Scientist: The target is a Nudix hydrolase domain-containing protein. Its site combines an aromatic patch on a helix with strands and loops carrying charged side chains, and our binder is a 66-residue helical minibinder.

The target sequence is: MPARSAGVLAFRRRGGVLEVLLVHPGGPFWRNKDLGAWSIPKGEFGAGEAAEAVARREFAEELGTELTAPLVPLGEIRQRGGKVVKAFAAEIDLDASAITSNTFELEWPPRSGRMQRFPEVDRAAWLDLAEARARINPAQAALLDRLVDIGGG

The starting binder is: MSRRERQFKKFVNTLIKKFEEKHPGKSLKNKLFSKPAIKYIRYFFKQYQDSGDLEGAFEDLDERFS

Computed backbone of the complex, before any changes:
Amino acid sequence: MPARSAGVLAFRRRGGVLEVLLVHPGGPFWRNKDLGAWSIPKGEFGAGEAAEAVARREFAEELGTELTAPLVPLGEIRQRGGKVVKAFAAEIDLDASAITSNTFELEWPPRSGRMQRFPEVDRAAWLDLAEARARINPAQAALLDRLVDIGGG
Amino acid sequence: MSRRERQFKKFVNTLIKKFEEKHPGKSLKNKLFSKPAIKYIRYFFKQYQDSGDLEGAFEDLDERFS
């Protein structure tokens, strides 16, 4: 099997409008990128983990909120660098402005000798479908269509 | 060796080749064995796995080591 991750396309309705939760990755590669840079919260499988367990664990690590809602399969997508993402839908609500993300360290600026700590996720937002399509990693865009197909939208 | 590790090694070798073609007479091989350098390259490999942006990863490596 190719490299695998699992993730959650969280959704809600606010004022009758379907919204999805997307996250912006932290760190220097993504700092000045916006359109096409946003993603569902996701991460790689650990040893012996089921896909739903990975999706819940990575959601909690990246957003700081336990995900207890039922998960509905949305199938797989393939990202351009060869990673396969197994996605789930979950109907939840949370304050996207109050996330707490796990971090990583990286020497930055290059060759500076200075180690900096970056969040795995630096921003989260609830977006309607039009806004989500504009911002989401294009390889993940099909997940929005699948959410609508299963009655999320 | 795992598929993920083979993909990482291929990624690194591709970047080394591009660098050495751009900078005749320079080599990255001994410069990539330090712990900070390996961590740096693995960070960009992870971003490449999500984005497919090999050129973006090369530009950062080129700036760091050229």

Colleague: The structures and binding changes are all computed rather than measured, reflecting how a model judges each variant's interface. Each mutant is built on the running best and compared with it.

Scientist: What happens on changing the binder's tyrosine 43 to leucine, in helix 2?

Colleague: It ranks far worse. Tyr43 lies against target Gly27, Pro28, Phe29, Phe104 and Leu106, and hydrogen-bonds to Phe29's backbone. The mutant cannot be placed reliably, probably because leucine lacks both the broad ring and the hydroxyl.

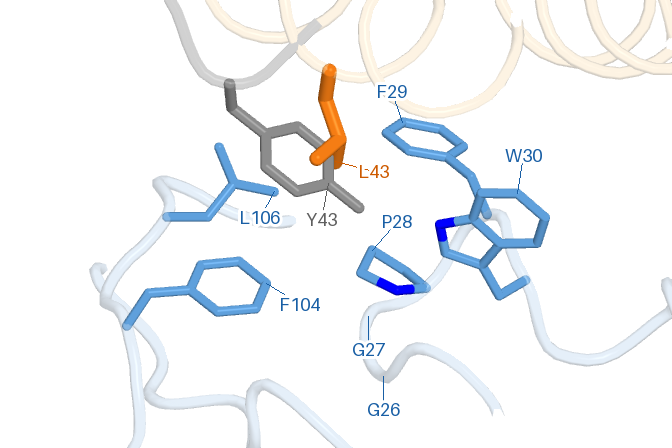
Tyrosine 43 to leucine near target Pro28, Phe29 and Phe104, with the old side chain gray, the new orange and target residues blue. Here and below, any dashes link polar atoms that lie close in one sampled model; the text follows the consensus of the predictions, so the two can differ.

Scientist: And arginine 3 to glutamate, in helix 1?

Colleague: The ranking hardly moves. Either residue touches target Met1 and Pro2 and hydrogen-bonds to Met1's backbone, so charge seems unimportant here.

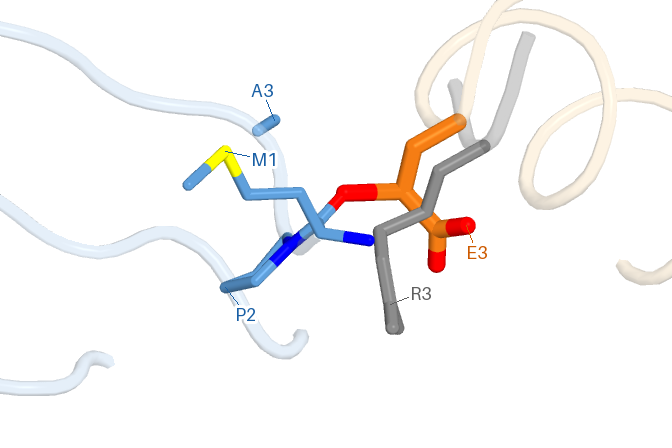
Arginine 3 to glutamate beside target Met1 and Pro2.

Scientist: What about serine 51 to alanine, in helix 2?

Colleague: The calculation disfavors it. Both residues rest against target Trp30, so the contacts leave the cost of losing the hydroxyl unexplained.

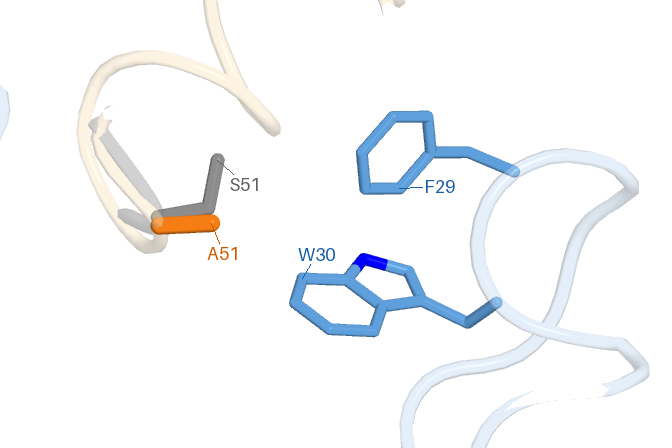
Serine 51 to alanine near target Phe29 and Trp30.

Scientist: Phenylalanine 65 to arginine, in helix 3?

Colleague: That is predicted to weaken binding. Phe65 only grazes target Arg111, while arginine presses its own positive charge close to it. Repulsion plausibly outweighs a new contact between binder Gln47 and target Trp30.

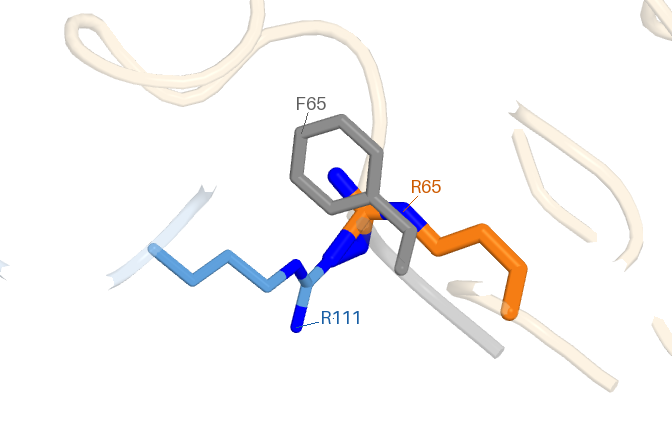
Phenylalanine 65 to arginine beside target Arg111.

Scientist: How does glycine 52 to serine fare, in the loop after helix 2?

Colleague: It ranks much worse. Gly52 skims target Arg80 and Gly81, and serine leaves the model without a dependable binding arrangement. This turn may need glycine's small size or backbone freedom.

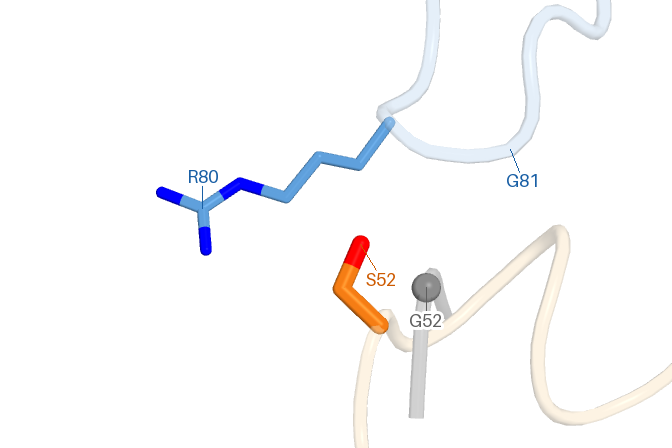
Glycine 52 to serine near target Arg80 and Gly81.

Scientist: Suppose we pair lysine 31 to tyrosine, in a loop, with aspartate 50 to glutamate, in helix 2?

Colleague: The pair is disfavored. Tyr31 reaches target Arg111, where lysine had no consistent partner. Glu50 keeps aspartate's salt bridges to target Lys42 and Lys83 and adds contact with Trp30, but binder Tyr48 and Gln49 lose their packing against target Gly81 and Lys83. Either mutation could be responsible.

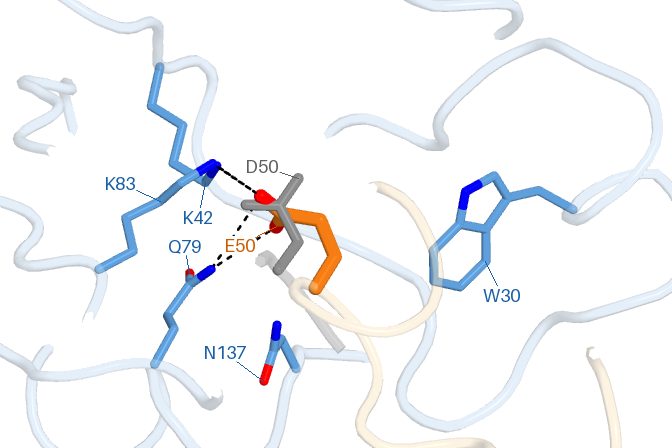
Aspartate 50 to glutamate among target Trp30, Lys42 and Lys83.

Scientist: And phenylalanine 44 to leucine with glutamine 49 to histidine, both in helix 2?

Colleague: This mutant ranks worse. Leu44 still meets target Phe29. His49 keeps glutamine's contact with target Lys83, adds Ala3, Gly81 and Gly82, and hydrogen-bonds to Gly81's backbone. Those gains do not explain the drop.

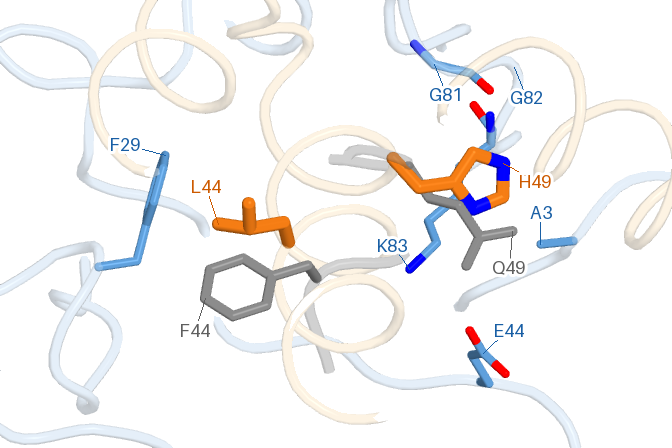
Phenylalanine 44 to leucine and glutamine 49 to histidine, with target Phe29, Gly81 and Lys83.

Scientist: What does aspartate 60 to phenylalanine do, in helix 3?

Colleague: It is predicted to strengthen binding greatly, and this mutant replaces the start as the running best. Aspartate hardly reaches target Phe29, whereas the new ring nestles against Pro28, Phe29 and Trp108. Covering that nonpolar patch with an aromatic group in place of a charge likely explains the gain. Binder Tyr40, Ser51 and Glu63 also pick up contacts with target Leu106, Phe29 and Pro110, respectively.

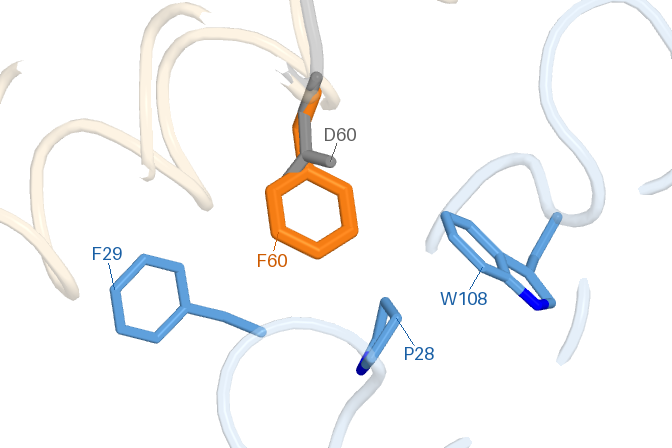
Aspartate 60 to phenylalanine beside target Pro28, Phe29 and Trp108.

Scientist: Alanine 57 to arginine, in the same helix?

Colleague: The calculation strongly disfavors it. Ala57 sits at the edge of target Phe29, and the mutant has no trustworthy placement. A long, charged side chain may crowd the aromatic patch.

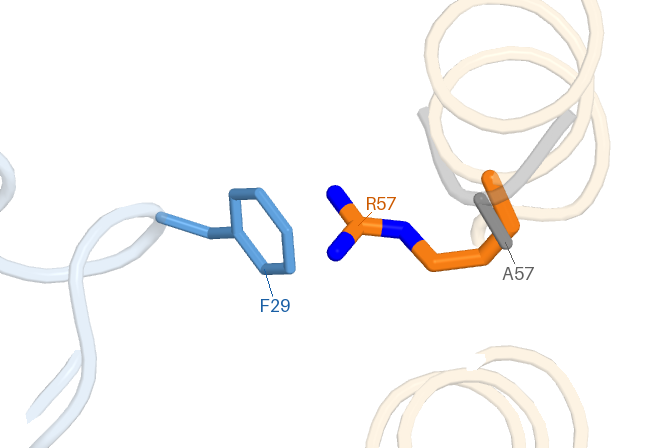
Alanine 57 to arginine near target Phe29.

Scientist: How about arginine 3 to glycine together with glutamine 47 to serine, in helices 1 and 2?

Colleague: They rank better, and both join Phe60 in the running best. Gly3 gives up most of arginine's packing against target Met1. Ser47 retains glutamine's contact with target Phe29 and hydrogen bond to Trp30, and also packs against Trp30. Binder Lys39 gains a salt bridge to target Glu105, and binder Tyr43 a hydrogen bond to target Gly26's backbone, while binder Asp53 leaves Phe29. Smaller residues may let the binder settle differently, but the credit cannot be divided.

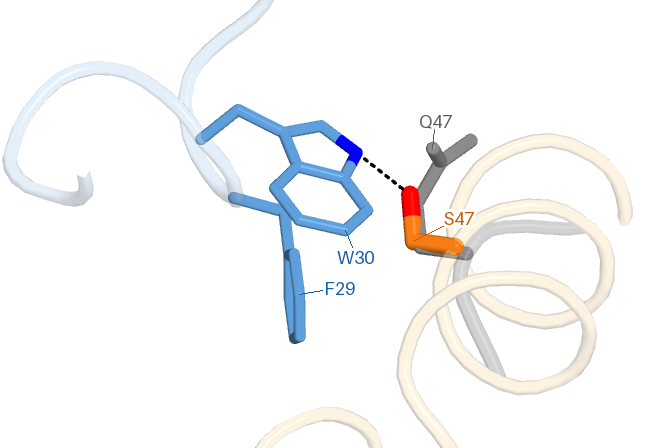
Glutamine 47 to serine beside target Phe29 and Trp30.

Scientist: What about phenylalanine 44 to leucine alone?

Colleague: Now it is favored, and it enters the running best. Leucine has less contact with target Phe29 than the ring did, but binder Asp53 returns to Phe29 and binder Arg4 reaches target Ala3. Binder Arg64 loses its packing against target Arg111. Less bulk may ease the neighbors' fit, and the earlier paired loss could reflect His49 or the different background.

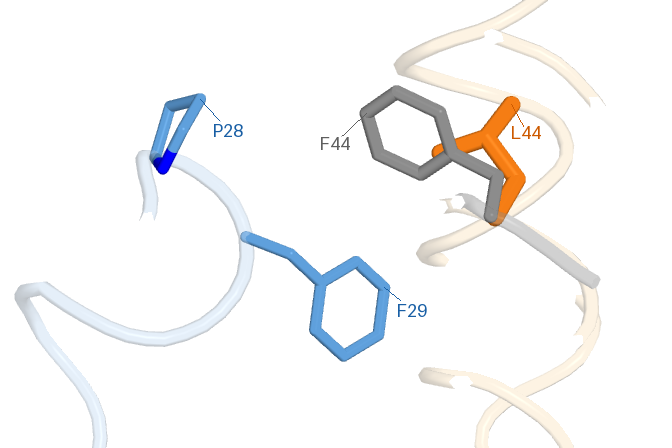
Phenylalanine 44 to leucine near target Pro28 and Phe29.

Scientist: Glutamine 7 to methionine, in helix 1?

Colleague: Predicted binding is about the same, so Gln7 stays. The nonpolar side chain trades target Gly82 for Gly81, and binder Gln49 gains a hydrogen bond to Gly81's backbone, without evident benefit.

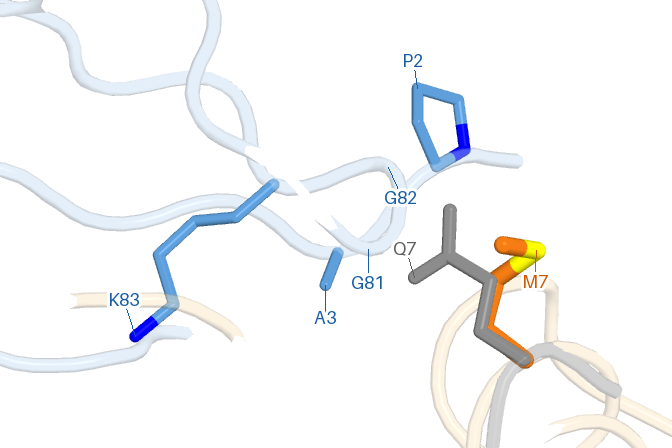
Glutamine 7 to methionine near target Gly81 and Gly82.

Scientist: And aspartate 50 to glutamate by itself?

Colleague: It ranks level with the running best and is not kept. Both acids bridge to target Lys42 and Lys83, touch Trp30, and hydrogen-bond to Gln79 and, through their backbone, Asn137. The extra length seems tolerated, which suggests that Tyr31 or the older background accounts for the earlier loss.

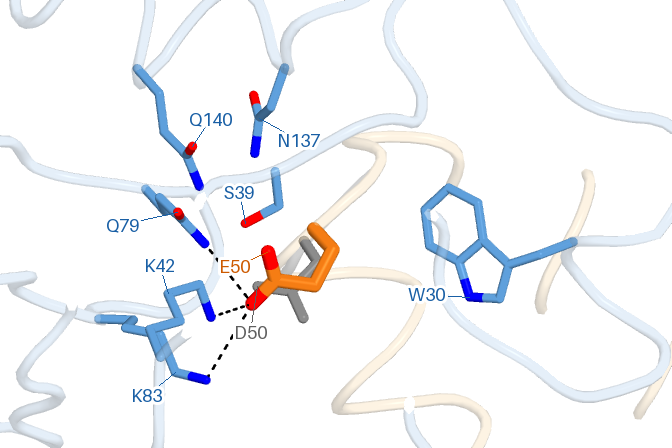
Aspartate 50 to glutamate among target Lys42, Gln79, Lys83 and Asn137.

Scientist: What if aspartate 50 to glutamate comes with arginine 64 to glutamine, in helix 3?

Colleague: The calculation shows no clear preference, and neither carries forward. Glu50 preserves aspartate's contacts. Gln64 replaces the salt bridge to target Glu107 with a hydrogen bond and remains in touch with Pro110 and Arg111, so a neutral polar residue appears sufficient.

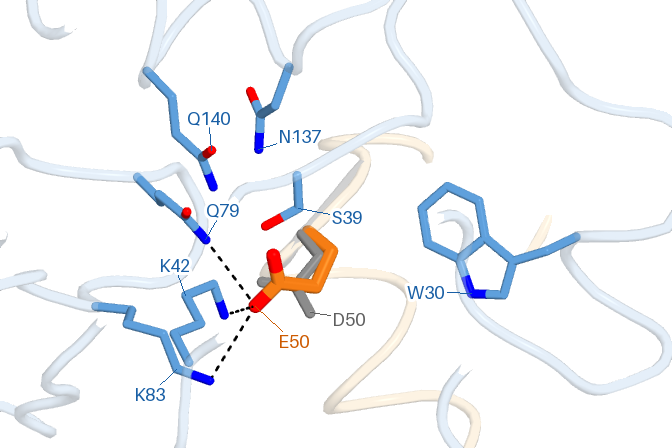
Aspartate 50 to glutamate with target Trp30, Lys42 and Lys83.

Scientist: Serine 51 to tyrosine, plus serine 66 to glutamate at the binder's C-terminus?

Colleague: Together they are predicted to weaken binding sharply. Tyr51 keeps target Trp30 and reaches Ala37 and Asn137, but loses Phe29. Glu66 loses the hydrogen bond from serine's backbone to target Arg111. Binder Gln49 and Asp50 also lose contacts with target Gln79 and Trp30, respectively. The large ring may displace the end of helix 2, though its effect is not isolated.

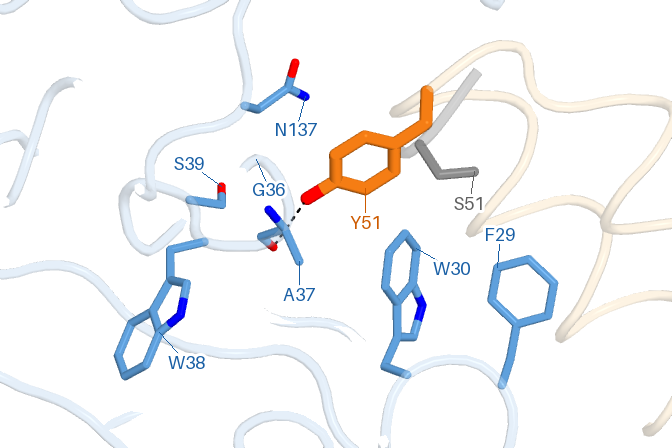
Serine 51 to tyrosine among target Phe29, Trp30, Ala37 and Asn137.

Scientist: How does glycine 56 to leucine do, in helix 3?

Colleague: Its rank is essentially unchanged, so glycine remains. Leucine leans on target Phe29, which glycine only brushes, while binder Asp53 exchanges Phe29 for a salt bridge to target Lys33. These changes may offset each other.

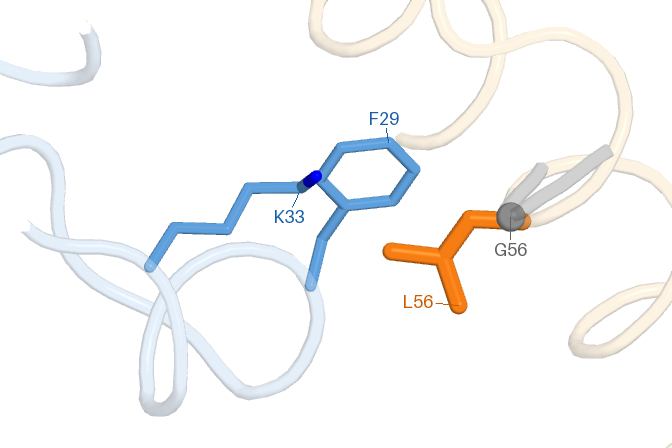
Glycine 56 to leucine near target Phe29 and Lys33.

Scientist: And glutamine 7 to tryptophan?

Colleague: It is neither favored nor disfavored. Tryptophan covers target Gly81 as well as Gly82, and binder Tyr48 and Gln49 reach target Arg80. As with methionine, new contact here seems to add little.

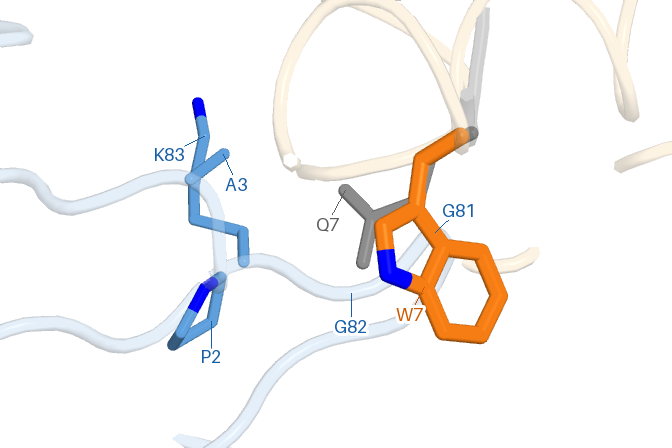
Glutamine 7 to tryptophan near target Gly81 and Gly82.

Scientist: Which design ranks best overall?

Colleague: The one combining arginine 3 to glycine, phenylalanine 44 to leucine, glutamine 47 to serine and aspartate 60 to phenylalanine. It ranks far better than the start, with a confidently predicted interface.

Its sequence is: MSGRERQFKKFVNTLIKKFEEKHPGKSLKNKLFSKPAIKYIRYLFKSYQDSGDLEGAFEFLDERFS

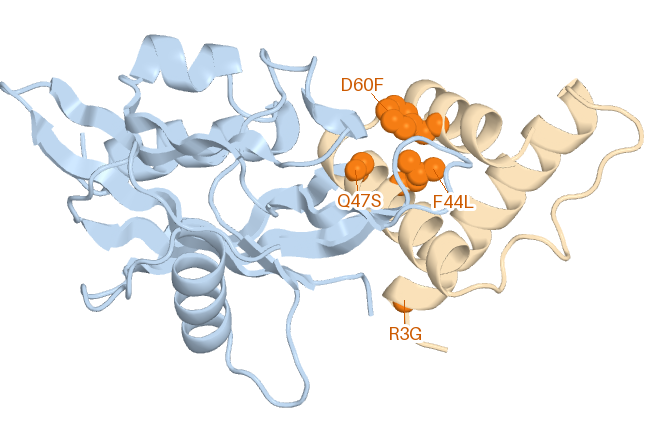
The whole final complex, with the target pale blue, the binder pale orange and side chains differing from the start as orange spheres.

Scientist: So what does this target want from a binder?

Colleague: The predictions favor aromatic rings at binder positions 43 and 60, covering the nonpolar surface around target Pro28 and Phe29. Nearby they favor modest side chains: leucine at 44, serine at 51 and serine at 47, although that last mutation is only seen alongside Gly3. Either acid at binder position 50 pairs with target Lys42 and Lys83, while binder positions 3, 7, 56 and 64 tolerate the alternatives tried.

They argue against leucine at 43, alanine at 51, serine in place of Gly52, arginine at 57 or 65, and Tyr51 combined with Glu66. Extra contacts alone do not reliably help, and the largest predicted gain comes from matching a nonpolar ring to a nonpolar patch.